Shaping a minibinder to the surface of NblA

The surface that the binder covers on NblA, a phycobilisome degradation protein from cyanobacteria, is formed mainly by helices and a connecting loop. Leucine, phenylalanine, methionine and tyrosine side chains lie there among charged and polar ones. The binder is a 79-residue miniprotein that meets this surface with its third and fourth helices and a short tail. All structures here are models, and every effect on binding comes from calculation rather than experiment.

The target sequence is: MNVISQIAKQALATGYLTLEAEERLRLLLQQTEYGLEDFQAFMLLQKEAMKGRVRQESRELWRSHQHITAAV

The starting binder, which is also the initial lead, is: SLKERVAAIKENLREIIKLVPALKDLKPELENVPDEDILDIAEKIVSEAHKNIKAGLVDADKVNKYIKKVNVGLLNLYN

Computed backbone of the complex, before any changes:
């Protein structure tokens, strides 16, 4: 079962990592049942997110809250 | 800050190197890595640590404790 790989590859293909997908990754990565392929897919996702090729819902929501806070 | 998040990841990677003797030669590379290259060195260290766990060469529970912390740090790195 390559659930981490499936989540990571879907986010890579769509260019978007949802809050739900990110939380699933967080839980799965704290387990010890994932393989090297799963970890490599996770690392590719992180590299592409760093380059801006994958947008993150969590980061976009954080930026929205920062704008609201700064306006107060 | 990004610098603080990278420093936390480096600390957990240092603990992995201490627990996995096969990785001791990577310590200078870790100490000299630029912040923007942390993903590359983390991938190398964690991947080799996983291989050593699977091979039964190290204390899996202790090493996995720090791998989990690295993974969380990597997931949060650019938020």

The first variant has tyrosine in place of Val46, a residue of the binder's third helix that rests against target Phe39. It is predicted to bind more weakly than the starting design. The tyrosine still meets Phe39, reaches target Leu36 and hydrogen bonds to the backbone of target Tyr34. Contacts shift elsewhere too: the fourth helix gains some, while binder Glu43 parts from target Met43 and binder His50 no longer rests against Tyr34. The large ring probably disturbs the seating of the helices, and valine stays.

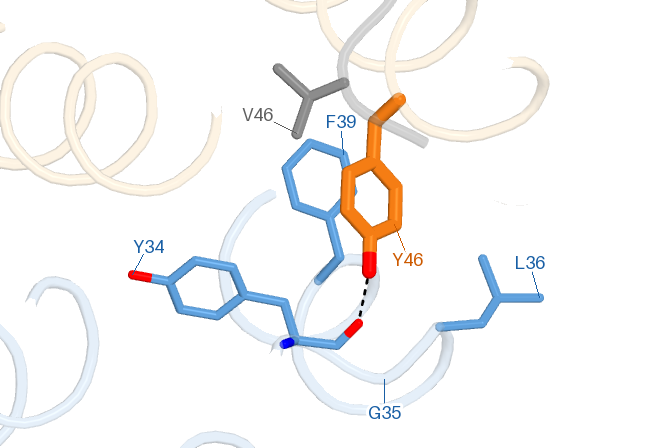
Tyrosine in place of binder Val46, with the old side chain in gray, the new one in orange, and target Tyr34, Leu36 and Phe39 in blue. These views use one predicted model apiece and draw its polar contacts as dashes; only those that persist from model to model count as bonds in the text.

Binder Glu43 lies against target Phe39 and Met43 and forms a salt bridge with target Lys47. Leucine in place of Glu43 is computed to be unfavorable. It preserves the nonpolar contacts but cannot pair with the lysine, so the missing charge is the likely cost.

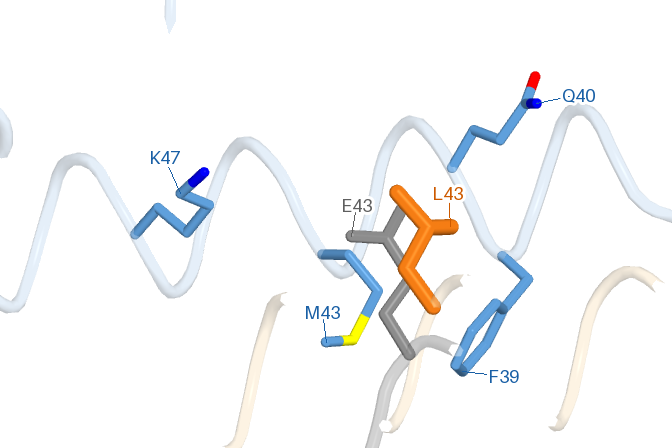
Leucine in place of binder Glu43, beside target Phe39, Met43 and Lys47.

The next swap puts serine in place of Asn71, in the binder's fourth helix. The asparagine touches target Leu29 and hydrogen bonds both to its backbone and to target Tyr34. This variant is predicted to bind far more tightly, and it becomes the current lead. Serine gives up the backbone bond but keeps the Leu29 contact and the bond to Tyr34. Meanwhile binder His50, Asn64 and Ile67 gain contacts with target Gly35, Glu33 and Tyr34, respectively. A smaller side chain seems to let the binder settle closer to the target's loop.

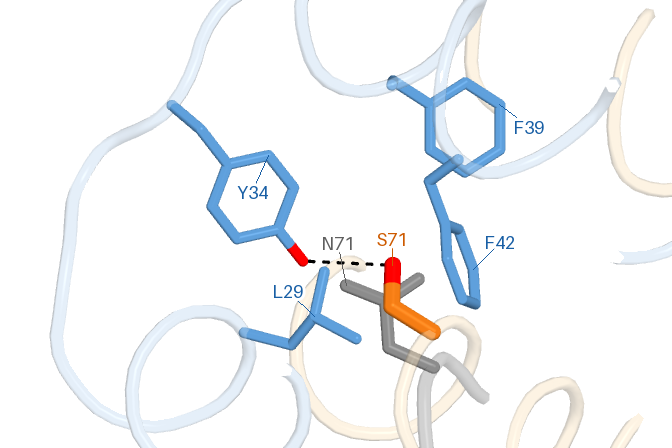
Serine in place of binder Asn71, among target Leu29, Tyr34, Phe39 and Phe42.

With Ser71 carried forward, leucine is tried in place of binder Lys51, which only grazes target Leu36. Predicted binding is about the same. The two leucines do come together, but the contact brings no evident benefit, and the swap is not kept.

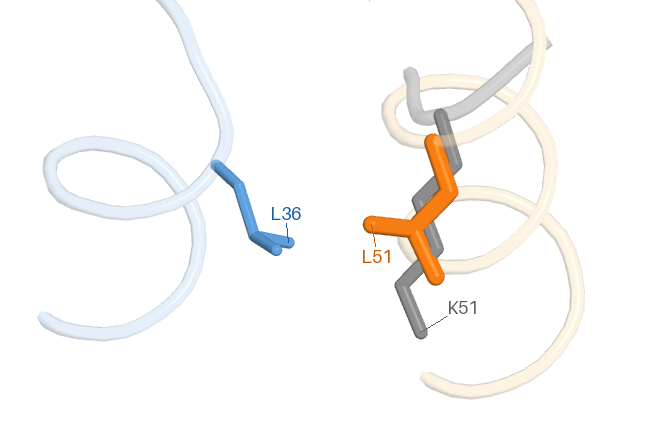
Leucine in place of binder Lys51, next to target Leu36.

Binder Ser47 is just within reach of target Leu36, Phe39 and Gln40. With leucine in its place, the variant is predicted to bind more weakly than the current lead. Leucine makes fuller contact with these neighbors, yet in the tail the backbone hydrogen bond from binder Tyr78 to target Arg59 disappears. The added bulk may shift the binder, although the contacts do not settle the cause.

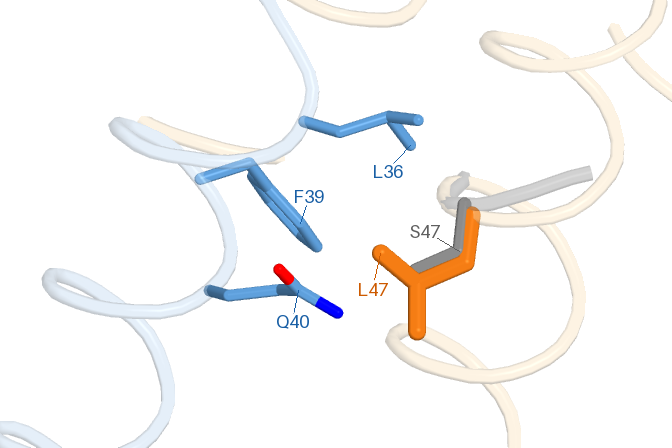
Leucine in place of binder Ser47, facing target Leu36, Phe39 and Gln40.

Another variant carries tyrosine in place of binder Leu39, which nestles among target Met43, Gln46, Lys47 and Met50. The swap is computed to be neutral, and leucine remains. Tyrosine adds a hydrogen bond to Gln46 but loses touch with Lys47, and the tail's bond to target Arg59 is also lost. Gains and losses may roughly cancel.

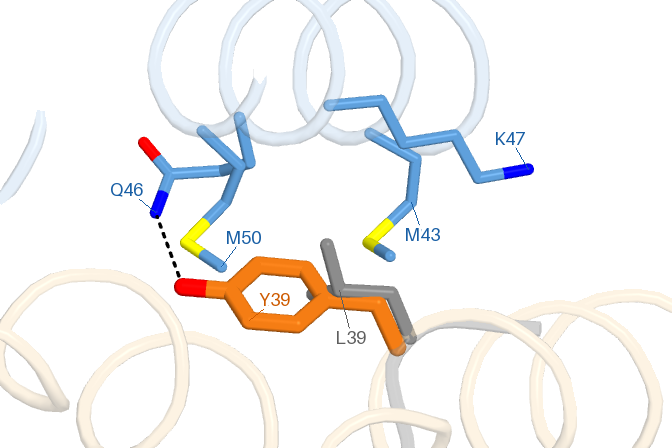
Tyrosine in place of binder Leu39, with target Met43, Gln46, Lys47 and Met50.

In the binder's tail, Tyr78 leans on target Met50 while its backbone bonds to target Arg59. Histidine in place of Tyr78 leaves predicted binding essentially unchanged and is not adopted. The backbone bond survives and the Met50 contact does not, which suggests that this contact contributes little.

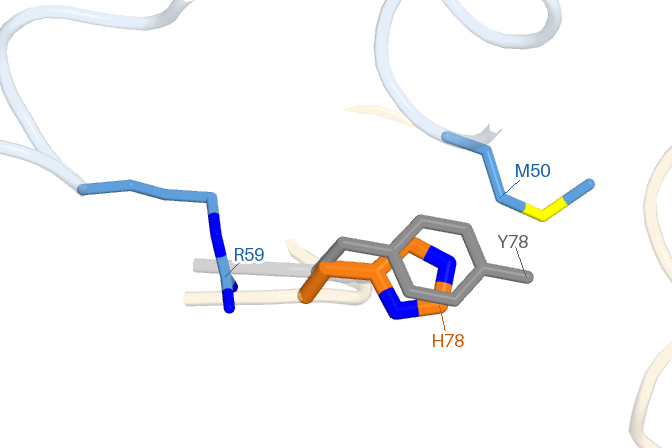
Histidine in place of binder Tyr78, near target Met50 and Arg59.

Binder Leu75, in the fourth helix, is surrounded in the current lead by target Glu22, Leu25, Arg26, Leu29 and Phe42. Aspartate in place of Leu75 is computed to be unfavorable. It forms a salt bridge with Arg26 and still touches Leu29 and Phe42, but no longer meets Glu22 or Leu25, and binder Leu39 and Ile67 lose contacts as well. The ion pair probably cannot repay the cost of drawing a carboxylate out of water into a largely nonpolar site.

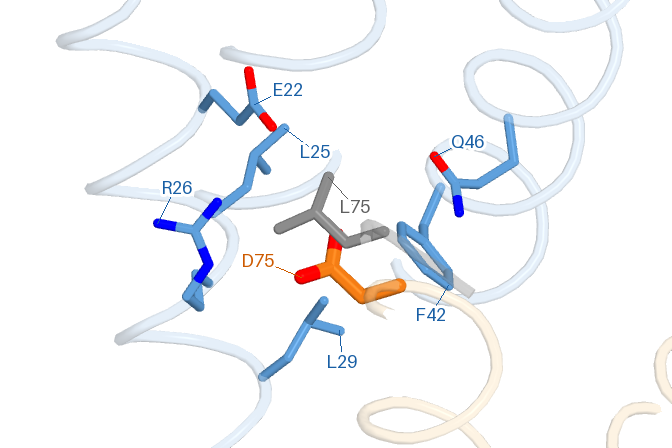
Aspartate in place of binder Leu75, among target Glu22, Leu25, Arg26, Leu29 and Phe42.

Back in the third helix, leucine goes in place of binder Ala42, which makes only glancing contact with target Phe39. The result is predicted to bind more weakly. Leucine now lies against Phe39, and binder Leu74 gains contact with target Gln46. However, binder Leu39 loses its contact with Gln46, and the salt bridge from binder Asp40 to target Lys47 breaks. Making room for the leucine apparently costs more than it returns.

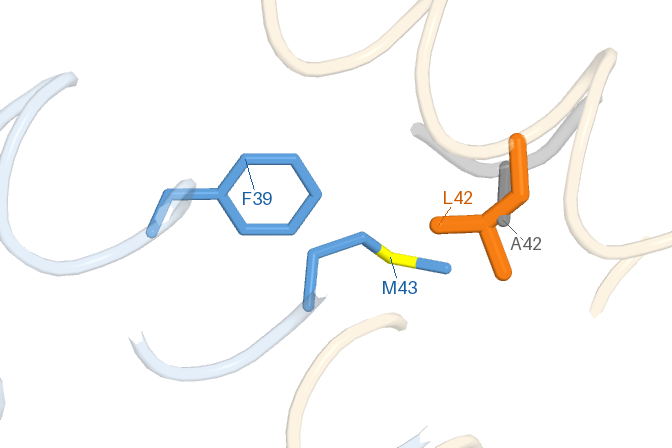
Leucine in place of binder Ala42, beside target Phe39 and Met43.

The following variant has glutamate in place of binder Ser71, which touches target Leu29 and hydrogen bonds to target Tyr34. This swap is computed to be strongly unfavorable. Glutamate retains those interactions and also presses against the rings of target Tyr34, Phe39 and Phe42, but binder His50 and Asn64 lose contacts with the target's loop. A longer side chain likely props the surfaces apart, and burying its charge may add to the penalty.

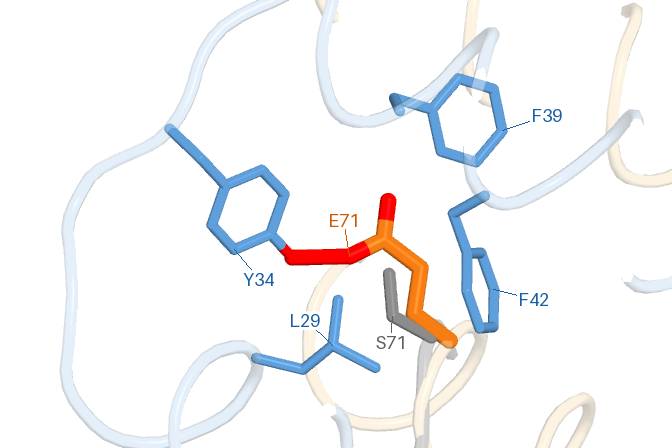
Glutamate in place of binder Ser71, with target Leu29, Tyr34, Phe39 and Phe42.

Isoleucine is tried next in place of binder Lys51, the residue that skims target Leu36. The variant is predicted to bind about as well as the current lead, which stands. Isoleucine also scarcely reaches Leu36, and binder His50 loses its contact with target Tyr34. Taken with the leucine variant, this suggests that a nonpolar side chain has little to offer at position 51.

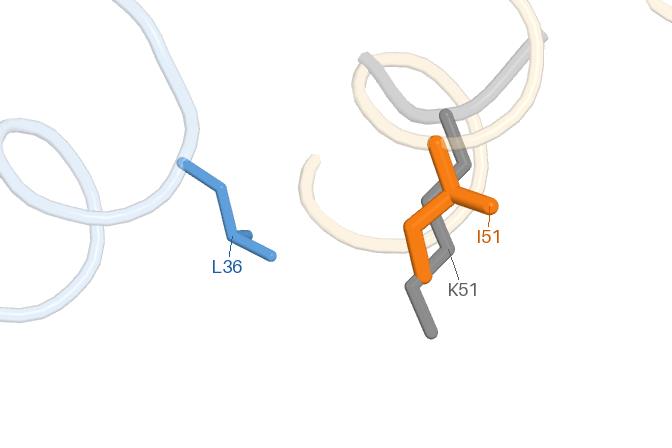
Isoleucine in place of binder Lys51, next to target Leu36.

Binder Leu74 sits against target Phe42 and Met43, and its backbone hydrogen bonds to target Gln46. With arginine in place of Leu74, the binder is predicted to bind far more weakly. No reliable model of the complex emerges, so the arginine's contacts cannot be described. A plausible inference is that a long, charged side chain is poorly tolerated on this nonpolar patch.

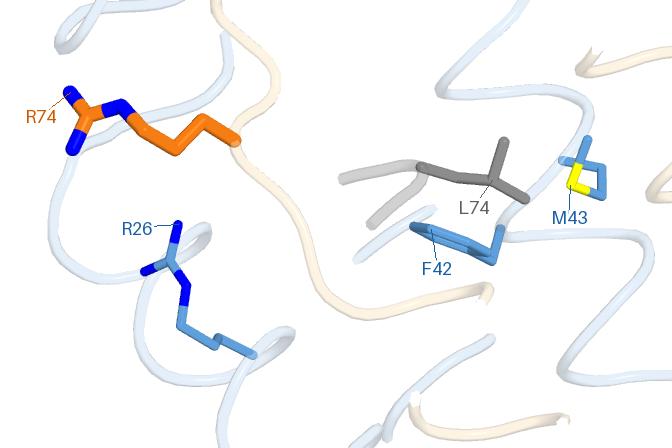
Arginine in place of binder Leu74, overlaid on the earlier design's pose, with target Arg26, Phe42 and Met43.

A further swap puts isoleucine in place of binder Ser71, the neighbor of target Leu29 and hydrogen-bond partner of target Tyr34. It is computed to be unfavorable by a wide margin. Isoleucine contacts target Leu29, Tyr34, Phe39 and Phe42 but cannot make the hydrogen bond. Binder His50 also separates from target Gly35 and Phe39, and binder Asn64 from target Glu33. Since an uncharged residue fares poorly too, size is probably the problem it shares with glutamate.

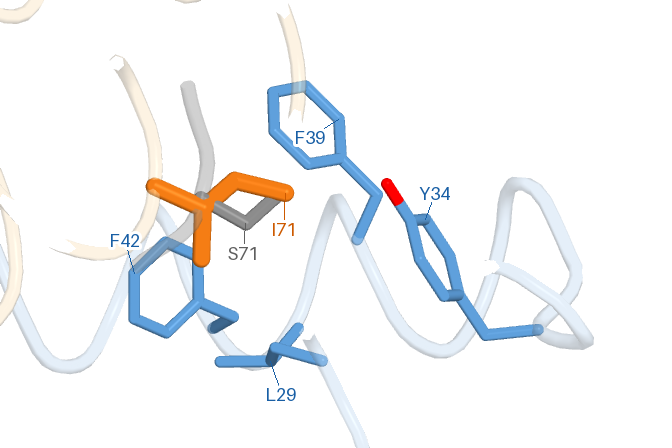
Isoleucine in place of binder Ser71, among target Leu29, Tyr34, Phe39 and Phe42.

At the tip of the binder's tail, Asn79 hydrogen bonds to target Glu22 and Gln56. Glutamine in its place makes no appreciable difference to predicted binding and is not retained. The longer amide keeps only the bond to Glu22. Bonds at a chain end often count for little because water can replace them, which may be the case here.

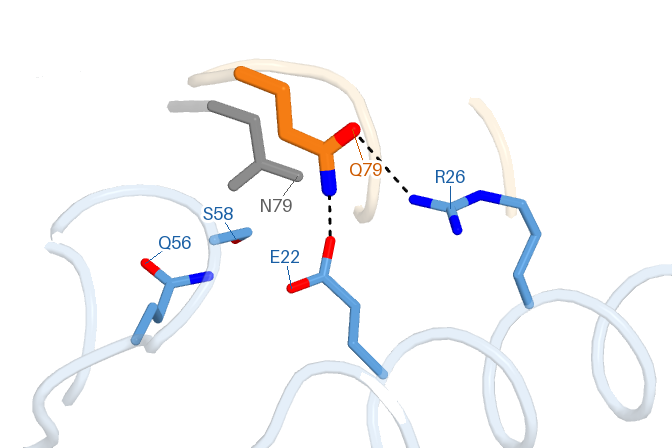
Glutamine in place of binder Asn79, near target Glu22, Arg26, Gln56 and Ser58.

Tyrosine in place of binder Ser71 exchanges one hydroxyl-bearing residue for another where serine meets target Leu29 and bonds to target Tyr34. The variant is predicted to bind much more weakly. The new ring lies against target Leu29, Tyr34 and Phe39 without forming the hydrogen bond, and binder Asn64 again loses target Glu33. That contact appears when asparagine gives way to serine and vanishes with every larger replacement, supporting the idea that a close fit requires a small residue here.

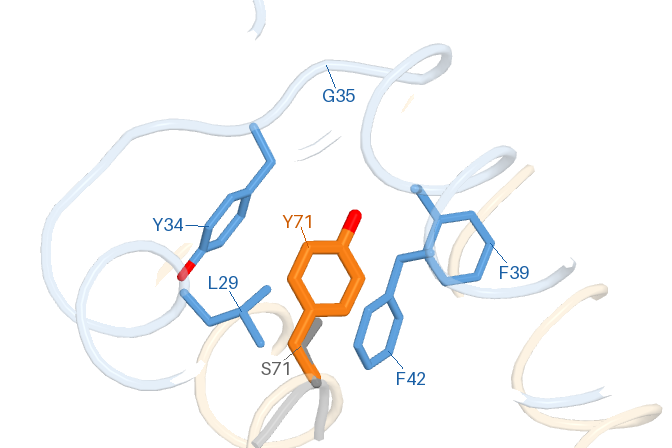
Tyrosine in place of binder Ser71, with target Leu29, Tyr34, Phe39 and Phe42.

Binder Ile67 rests on target Tyr34. Valine in place of Ile67 is computed to be about neutral, so isoleucine stays. The shorter side chain still reaches the ring, which seems to suffice. The tail's bond to target Arg59 is lost without evident penalty, so that loss alone is unlikely to explain the earlier result at position 47.

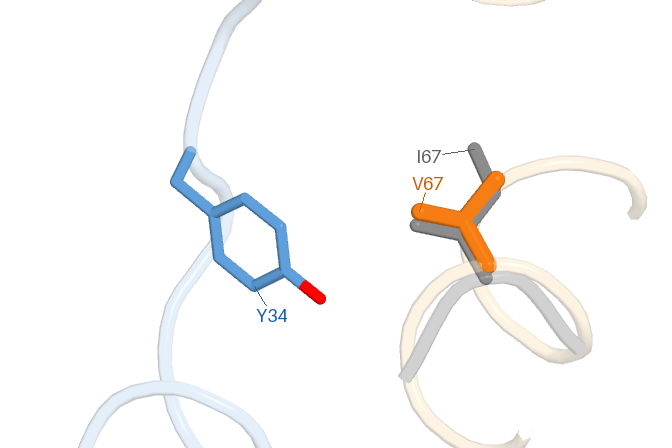
Valine in place of binder Ile67, beside target Tyr34.

In the current lead, binder His50 touches target Tyr34, Gly35, Leu36 and Phe39. With leucine in place of His50, the variant is predicted to bind more tightly, and it takes over as the current lead. Leucine keeps only the Phe39 contact, so the extent of contact does not explain the gain. A nonpolar side chain may suit the phenylalanine better and avoid the cost of partly burying histidine's polar ring.

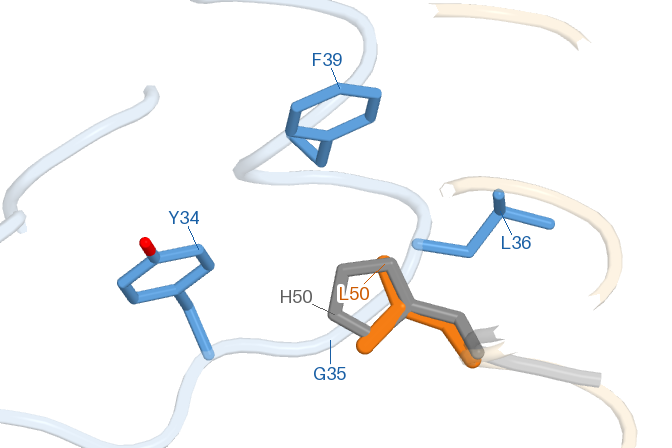
Leucine in place of binder His50, with target Tyr34, Gly35, Leu36 and Phe39.

The best design overall thus carries serine in place of Asn71 and leucine in place of His50. It is predicted to bind far more tightly than the starting design, and its interface is modelled with confidence.

Its sequence is: SLKERVAAIKENLREIIKLVPALKDLKPELENVPDEDILDIAEKIVSEALKNIKAGLVDADKVNKYIKKVSVGLLNLYN

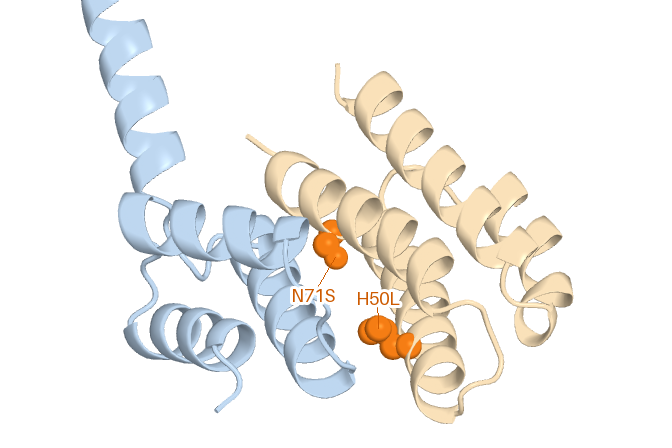
The whole final complex, with the target in pale blue, the binder in pale orange, and the side chains that differ from the start as orange spheres.

Against this face of NblA, the predictions favor a binder that covers the nonpolar surface with aliphatic side chains of moderate size. Binder Leu74 and Leu75 together cover target Leu29, Phe42 and Met43, while binder Val46 and Leu50 meet target Phe39. At binder position 71 they strongly favor serine, which is small and can still hydrogen bond to target Tyr34. They also favor keeping acidic residues opposite target Lys47, where binder Asp40 and Glu43 form salt bridges. Binder positions 39, 51, 67, 78 and 79 tolerate the swaps tried but gain nothing from them.

The changes to avoid, according to the predictions, are putting charge into the nonpolar sites at binder positions 74 and 75, removing the charge at 43, and adding bulk at 42, 46, 47 and above all 71. Each of those bulkier side chains touches more of the target itself, yet each comes with lost contacts elsewhere and weaker predicted binding, so a swap is best judged by its effect on the whole interface.